Engineer: The site on ADP ribosylation factor like GTPase 3 poses a mixed chemical problem: strands offer backbone hydrogen bonds, while aromatic and charged side chains lie close together among the strands, helices and loops. A nanobody has to accommodate them all.

The target sequence is: MLLKRFGRIYVIDSADRKRFEETGQELAELLDEEKLSGVPVLIFANKQDLLTAAPASEIAEGLNLHTIRDRMWQIQSCSALTGEGIQEGMNWVCKSVNSKKK

The starting nanobody is: QLQLVESGGGLVQAGGSLRLSCTASGRINAMGWFRQGPGKEREFVASIHWDGGLPYYADSVKGRFTISRDNAKNTLYLQMNSLKSEDTAVYYCAKAKYEGYYYGPYDDEDMAVWGKGTRVTVSS

Folding the sequences together gives this model.
């Protein structure tokens, strides 16, 4: 599996550009298997501590996230090594669950 | 401190067009337009990211309004076509608290900096 999944949270390697298209295809297939259509999705762009890490805009393009129009989603830059960005992503997940009625 | 100044509001007949501008005193990232009609709560209109990507629109304006930006001028635009009387409102530009990449609507609490607003009146 090219991405790690924890429920509606998906974790990708921000430095692995050559795999972005394949990772995006895997994500699209996993989203088709979700039982709750329209469920908001968080994508952690991990390894942002690396100098080679792609910025979020390049990741969104490489994963074809612009084609996902049936739900809210967010790319959260993070580093599992330093812990940066993790709490911000989790806060967004909590807010998005509370906002699903809109 | 970032300051946002809207302009381009005015009186326009129904069916007409108007272009709003929002000039920032510094770099702008994820930005949006909101509006507040008479006796109504402020509502989200449209948003756009710093690279011009992922414009997102409220259903009530989709297909009629276009958000855009000119980074060289630190300016956000809202082109409003096929205007209706229900578009009458004070329009605000605002900068999002979250500067990363997000697809979805914003509410007031998502915004860190607000402009003073520009009034648009659509006459029938």
């Amino acid at each position: 599996m090219l991405l790690k999944r924890f429920g509606r949270i998906y974790v990708i390697d921000s430095a692995d550009r050559k795999r972005f298209e394949e990772t995006g295809q895997e994500l699209a297939e996993l989203l088709d298997e979700e039982k709750l259509s329209g469920v908001p999705v968080l994508i952690f762009a991990n390894k942002q501590d690396l100098l080679t890490a792609a910025p979020a805009s390049e990741i969104a393009e490489g994963l074809n996230l612009h084609t996902i129009r049936d739900r809210m989603w967010q790319i959260q830059s993070c580093s599992a090594l330093t812990g940066e960005g993790i709490q911000e992503g989790m806060n967004w997940v909590c807010k998005s669950v509370n906002s699903k009625k809109k | 401190q970032l300051q946002l100044v809207e302009s381009g509001g005015g009186l326009v007949q129904a069916g007409g067009s108007l272009r709003l501008s929002c000039t920032a005193s510094g770099r702008i990232n994820a930005m949006g337009w909101f509006r507040q009609g008479p006796g109504k709560e402020r509502e989200f209109v449209a948003s756009i990211h710093w690279d011009g990507g992922l414009p997102y629109y409220a259903d009530s304006v989709k297909g009629r309004f276009t958000i855009s930006r000119d980074n060289a001028k630190n300016t956000l635009y809202l082109q409003m076509n096929s205007l209706k009387s229900e578009d009458t409102a004070v329009y605000y530009c605002a900068k999002a608290k979250y500067e990363g990449y997000y697809y979805g609507p914003y509410d007031d609490e998502d915004m860190a900096v607000w402009g003073k607003g520009t009034r648009v009146t659509v006459s029938s």

Analyst: Every structure and binding change here is computed from modelled interfaces, not measured. Numbering is sequential along each chain, with no antibody scheme, and all edits are in the binder.

Engineer: What does G52L do, in CDR2?

Analyst: G52 has no steady contact with the target. With leucine, predicted affinity increases greatly, and this variant becomes the current lead. L52 rests against target E61, in a helix, and binder L54 gains contact with target R69. Leucine probably fills space that glycine leaves empty.

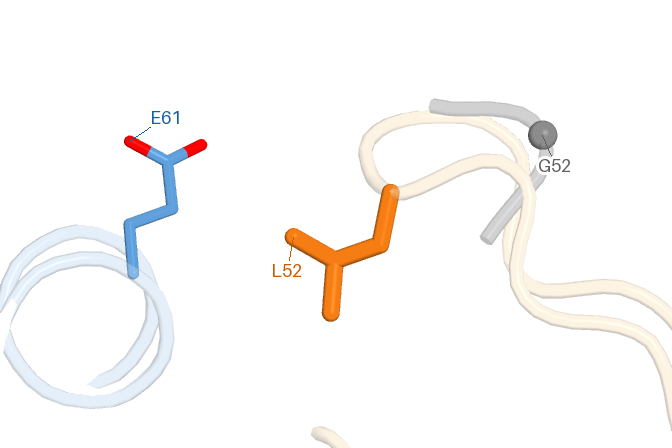
G52L beside target E61, with the old binder laid onto the new pose, the old residue gray, the new one orange and target residues blue. Here and below, any dashes link polar atoms that lie close in one sampled model; a bond that most other predictions lack is treated as absent in the text.

Engineer: And L54N, in the same loop?

Analyst: L54 touches target H66, R69 and W73. The edit is predicted to be damaging, so leucine stays. N54 keeps only H66, and binder L52 shifts from target E61 to A60. A small polar amide seems a poorer cover for this partly aromatic patch.

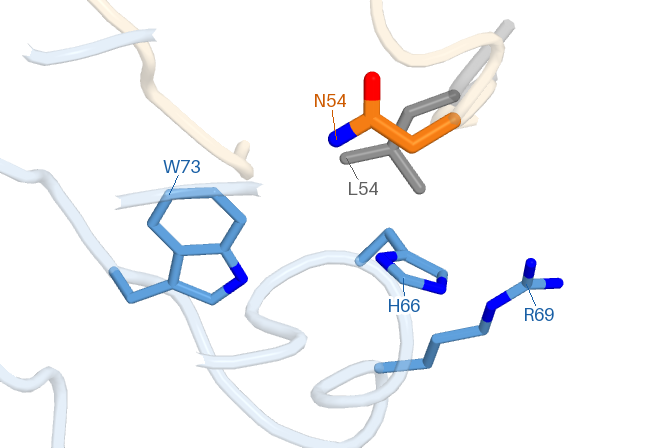
L54N with target H66, R69 and W73.

Engineer: How about Y102R, in CDR3?

Analyst: Y102 lies against target Q74 and W92. Arginine comes out ahead in the prediction and joins the current lead. It keeps both contacts and adds a hydrogen bond to Q74, although binder L54 loses target H66. The likely advantage is a long chain that still covers the surface but ends in strong hydrogen bond donors.

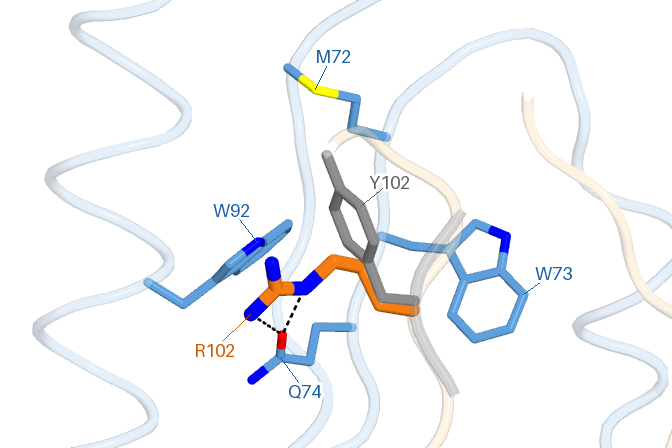
Y102R with target M72, W73, Q74 and W92.

Engineer: What happens with Y56Q?

Analyst: Y56, at the end of CDR2, has no stable partner on the target. The edit is computed to be unfavorable and is dropped. Q56 has no partner either, so the contacts do not explain the result.

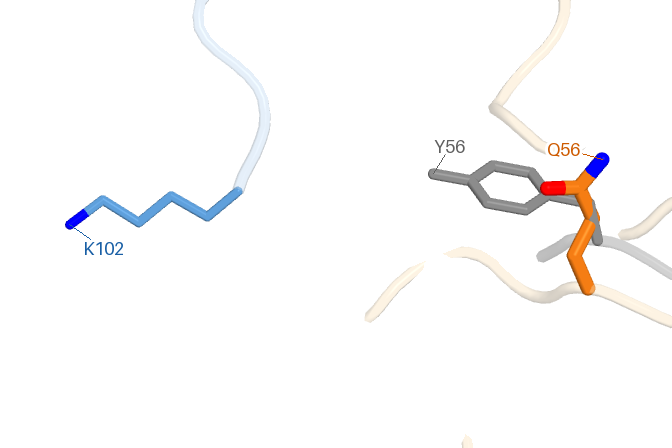
Y56Q with target K102.

Engineer: And D110V, late in CDR3?

Analyst: D110 forms a salt bridge with target K95, in a helix. Predicted affinity decreases with valine, so aspartate remains. V110 makes no lasting contact, and binder Y98 loses target Q74, Q76 and its hydrogen bond to the I75 backbone. The cost may combine the missing charge pair with a disturbed loop.

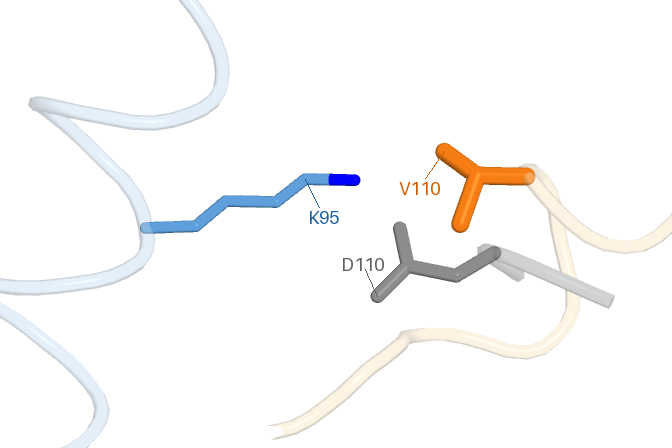
D110V with target K95.

Engineer: What about Y56E?

Analyst: Again, the tyrosine has no steady target contact. This variant is predicted to be very harmful and is set aside. E56 also makes none, but binder L54 trades target W73 for H66, binder Y101 loses target A60, and binder R102 sits near the like charge of target K95. Y56 may support the binding loops indirectly, though that is only an inference.

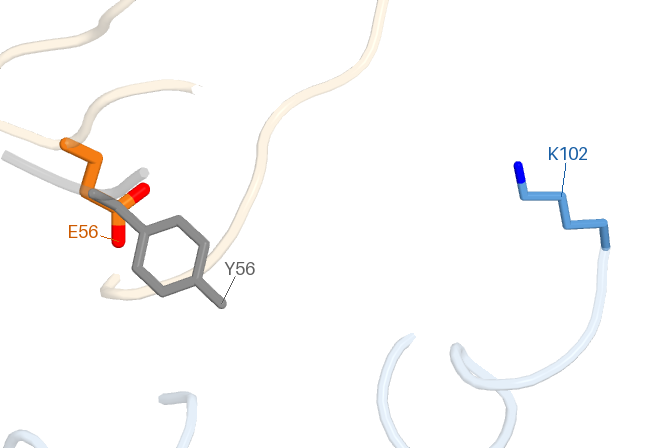
Y56E with target K102.

Engineer: How does L54E fare?

Analyst: In the current lead, L54 leans on target W73. Glutamate comes out behind in the prediction and is not kept. It forms a salt bridge with target R69 but gives up W73, while binder R102 loses target W92. Burying a charge costs hydration, and the new pair apparently cannot replace the nonpolar contact.

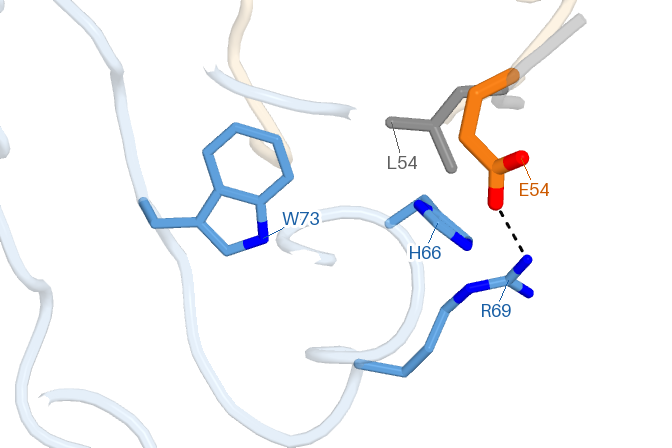
L54E with target H66, R69 and W73.

Engineer: What does Y101V do in CDR3?

Analyst: Y101 touches target S57, A60 and W73, and its backbone hydrogen bonds to that of target I75. Valine is predicted to be advantageous, making the current lead G52L/Y101V/Y102R. V101 keeps the backbone bond and nestles against target A56, S57, W73 and I75. Its compact, branched side chain favors strand geometry and plausibly fits better between helix and strand.

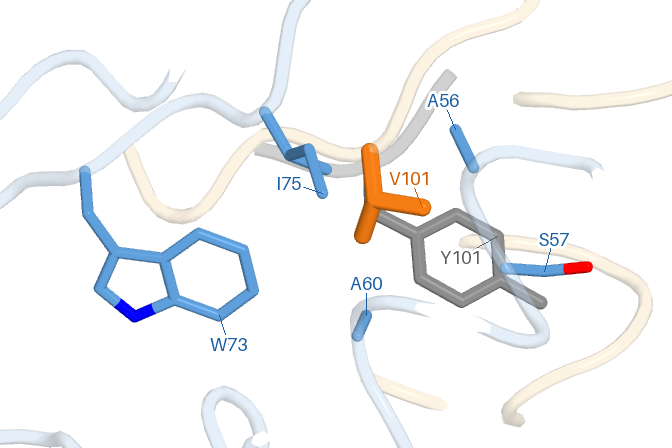
Y101V with target A56, S57, A60, W73 and I75.

Engineer: And D51E, back in CDR2?

Analyst: D51 only grazes target S57. The edit is predicted to be tolerated, with essentially no change, and the current lead stands. The longer E51 hydrogen bonds to S57, but that bond may merely replace one with water.

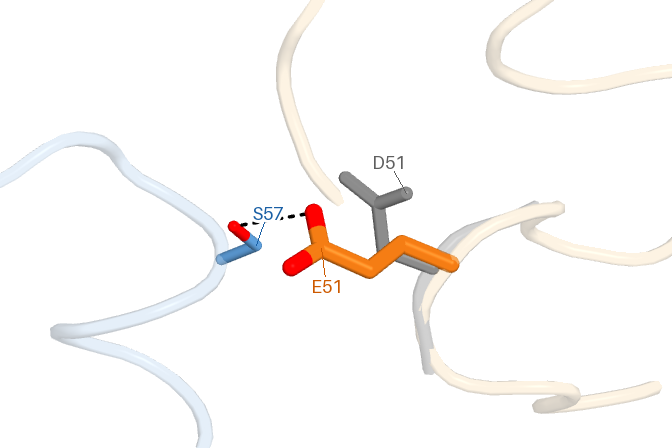
D51E with target S57.

Engineer: What is predicted for L52R?

Analyst: L52 sits against target S57 and E61. Predicted affinity decreases, so leucine is retained. R52 contacts target E61 and H66 and forms a salt bridge with E61, but leaves S57. Taken with the glycine comparison, this suggests that moderate nonpolar bulk suits this helix face better than a long charged chain.

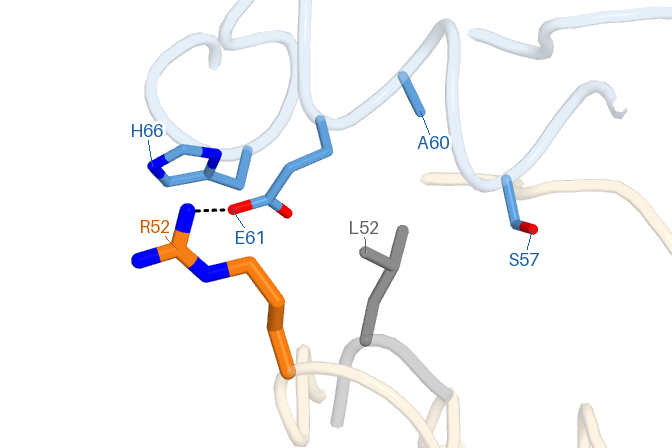
L52R with target S57, A60, E61 and H66.

Engineer: How about Y98F, early in CDR3?

Analyst: Y98 rests on target Q74. Removing its hydroxyl is predicted to be harmless but brings no clear gain, so tyrosine stays. F98 touches target Q74 and Q76, suggesting that the ring is enough here.

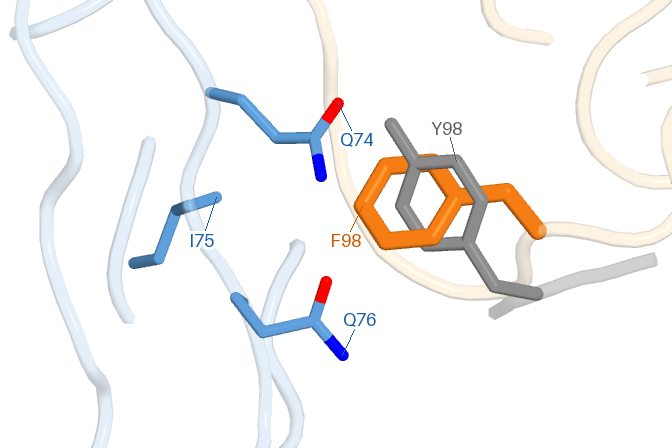
Y98F with target Q74, I75 and Q76.

Engineer: And the charge reversal D110R?

Analyst: D110 pairs with target K95. The reversal is computed to be unfavorable and is not carried forward. R110 finds no steady partner, binder V101 loses its packing against target I75, and binder R102 loses target W92. As with valine, removing the acid seems to unsettle other parts of CDR3.

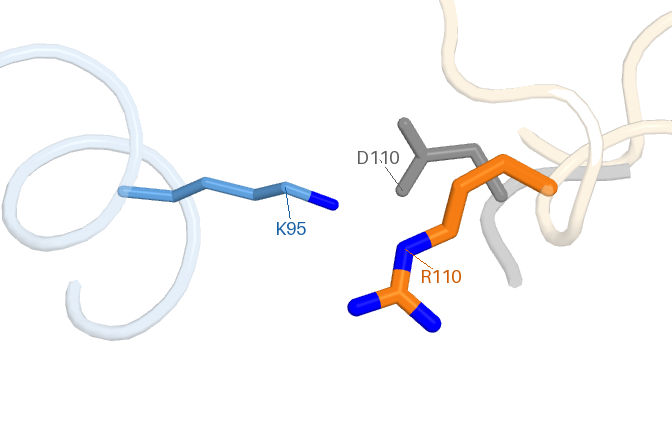
D110R with target K95.

Engineer: What does G100I do?

Analyst: G100, in CDR3, just brushes target A56 and I75. Predicted affinity is about unchanged, and the current lead keeps glycine. I100 only skims target Q74, so its bulk probably adds little. Binder D110 also loses its salt bridge to target K95, which cautions against blaming the D110 outcomes on that bridge alone.

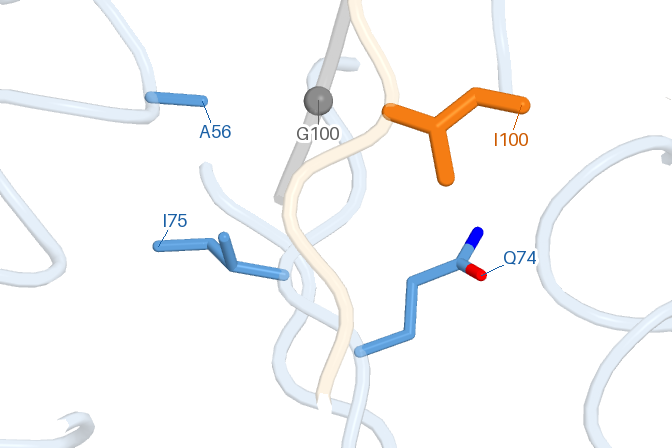
G100I with target A56, Q74 and I75.

Engineer: What about L54N, now with V101 and R102 in the binder?

Analyst: Here L54 contacts target H66 and W73. The variant comes out behind in the prediction, so leucine stays. N54 touches W73 and hydrogen bonds to target R69, but loses H66. The contacts differ from before, yet every polar replacement tried points toward a nonpolar preference.

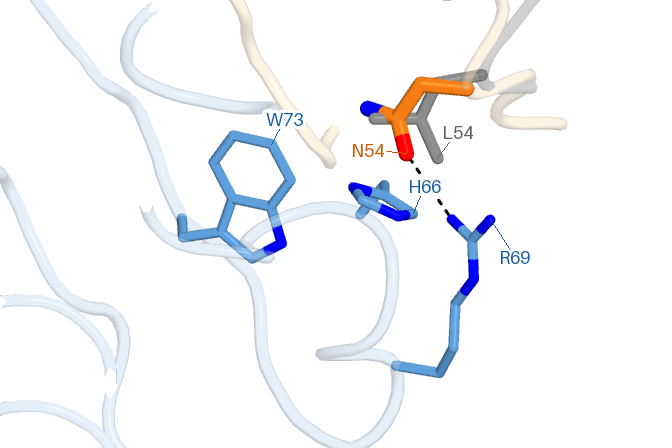
L54N with target H66, R69 and W73.

Engineer: How does R102S compare?

Analyst: R102 lies along target Q74 and W92 and hydrogen bonds to Q74. Serine is predicted to be damaging, and arginine remains. S102 still touches and bonds to Q74 but no longer reaches W92. Tyrosine offers the reach without the bond and serine the bond without the reach, so arginine probably benefits from having both.

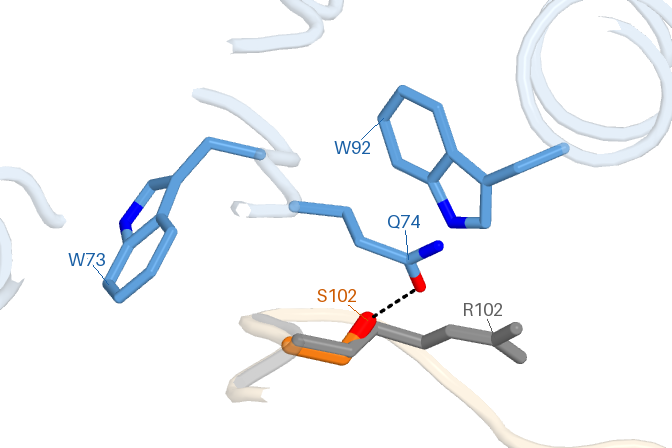
R102S with target W73, Q74 and W92.

Engineer: And its neighbor, with Y103Q?

Analyst: Y103 presses against target R69 and W73 and pairs backbone to backbone with W73. Predicted affinity decreases sharply, so tyrosine is kept. Q103 preserves the backbone bond and the W73 contact but loses R69, in a target loop. The broad ring likely gives that arginine a surface that flexible glutamine cannot.

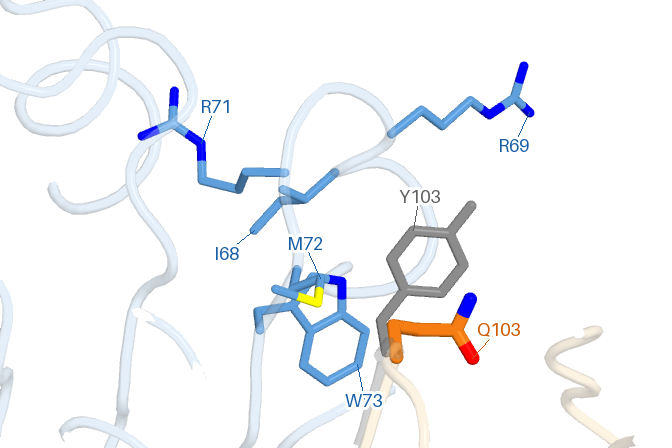
Y103Q with target I68, R69, R71, M72 and W73.

Engineer: Which design is best overall?

Analyst: G52L/Y101V/Y102R, which comes out far ahead of the start in the prediction and has a confidently modelled interface.

Its sequence is: QLQLVESGGGLVQAGGSLRLSCTASGRINAMGWFRQGPGKEREFVASIHWDLGLPYYADSVKGRFTISRDNAKNTLYLQMNSLKSEDTAVYYCAKAKYEGVRYGPYDDEDMAVWGKGTRVTVSS

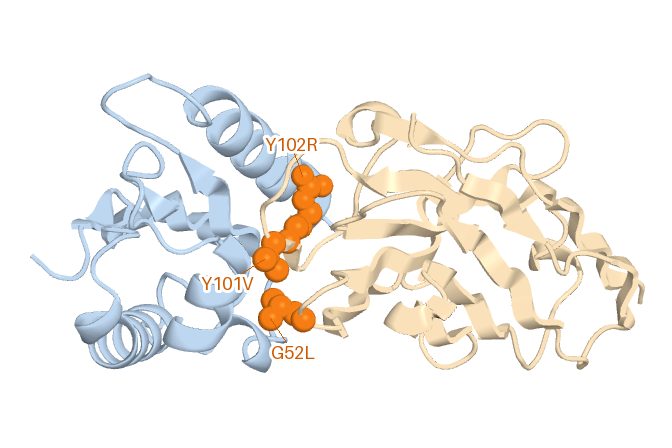
The whole final complex, with the target pale blue, the binder pale orange and the G52L/Y101V/Y102R side chains as orange spheres.

Engineer: So what does this target want from a binder?

Analyst: The predictions favor a CDR3 that pairs with the target strand, through backbone bonds from binder 101 to target I75 and binder 103 to target W73. They prefer compact valine at 101, an aromatic ring at 103 against target R69, and a long hydrogen bond donor at 102 spanning target Q74 and W92. Around this core, either tyrosine or phenylalanine serves at binder 98, binder P105 touches target M72, and binder D107 and D110 pair with target K95, although P105 and D107 are untested.

In CDR2, they favor leucines at 52, against target S57 and E61, and at 54, against target H66 and W73. They argue against replacing binder Y56 with glutamine or glutamate, removing the acid at 110 or the ring at 103, and exchanging either leucine for a polar or charged residue, even one that gains a salt bridge.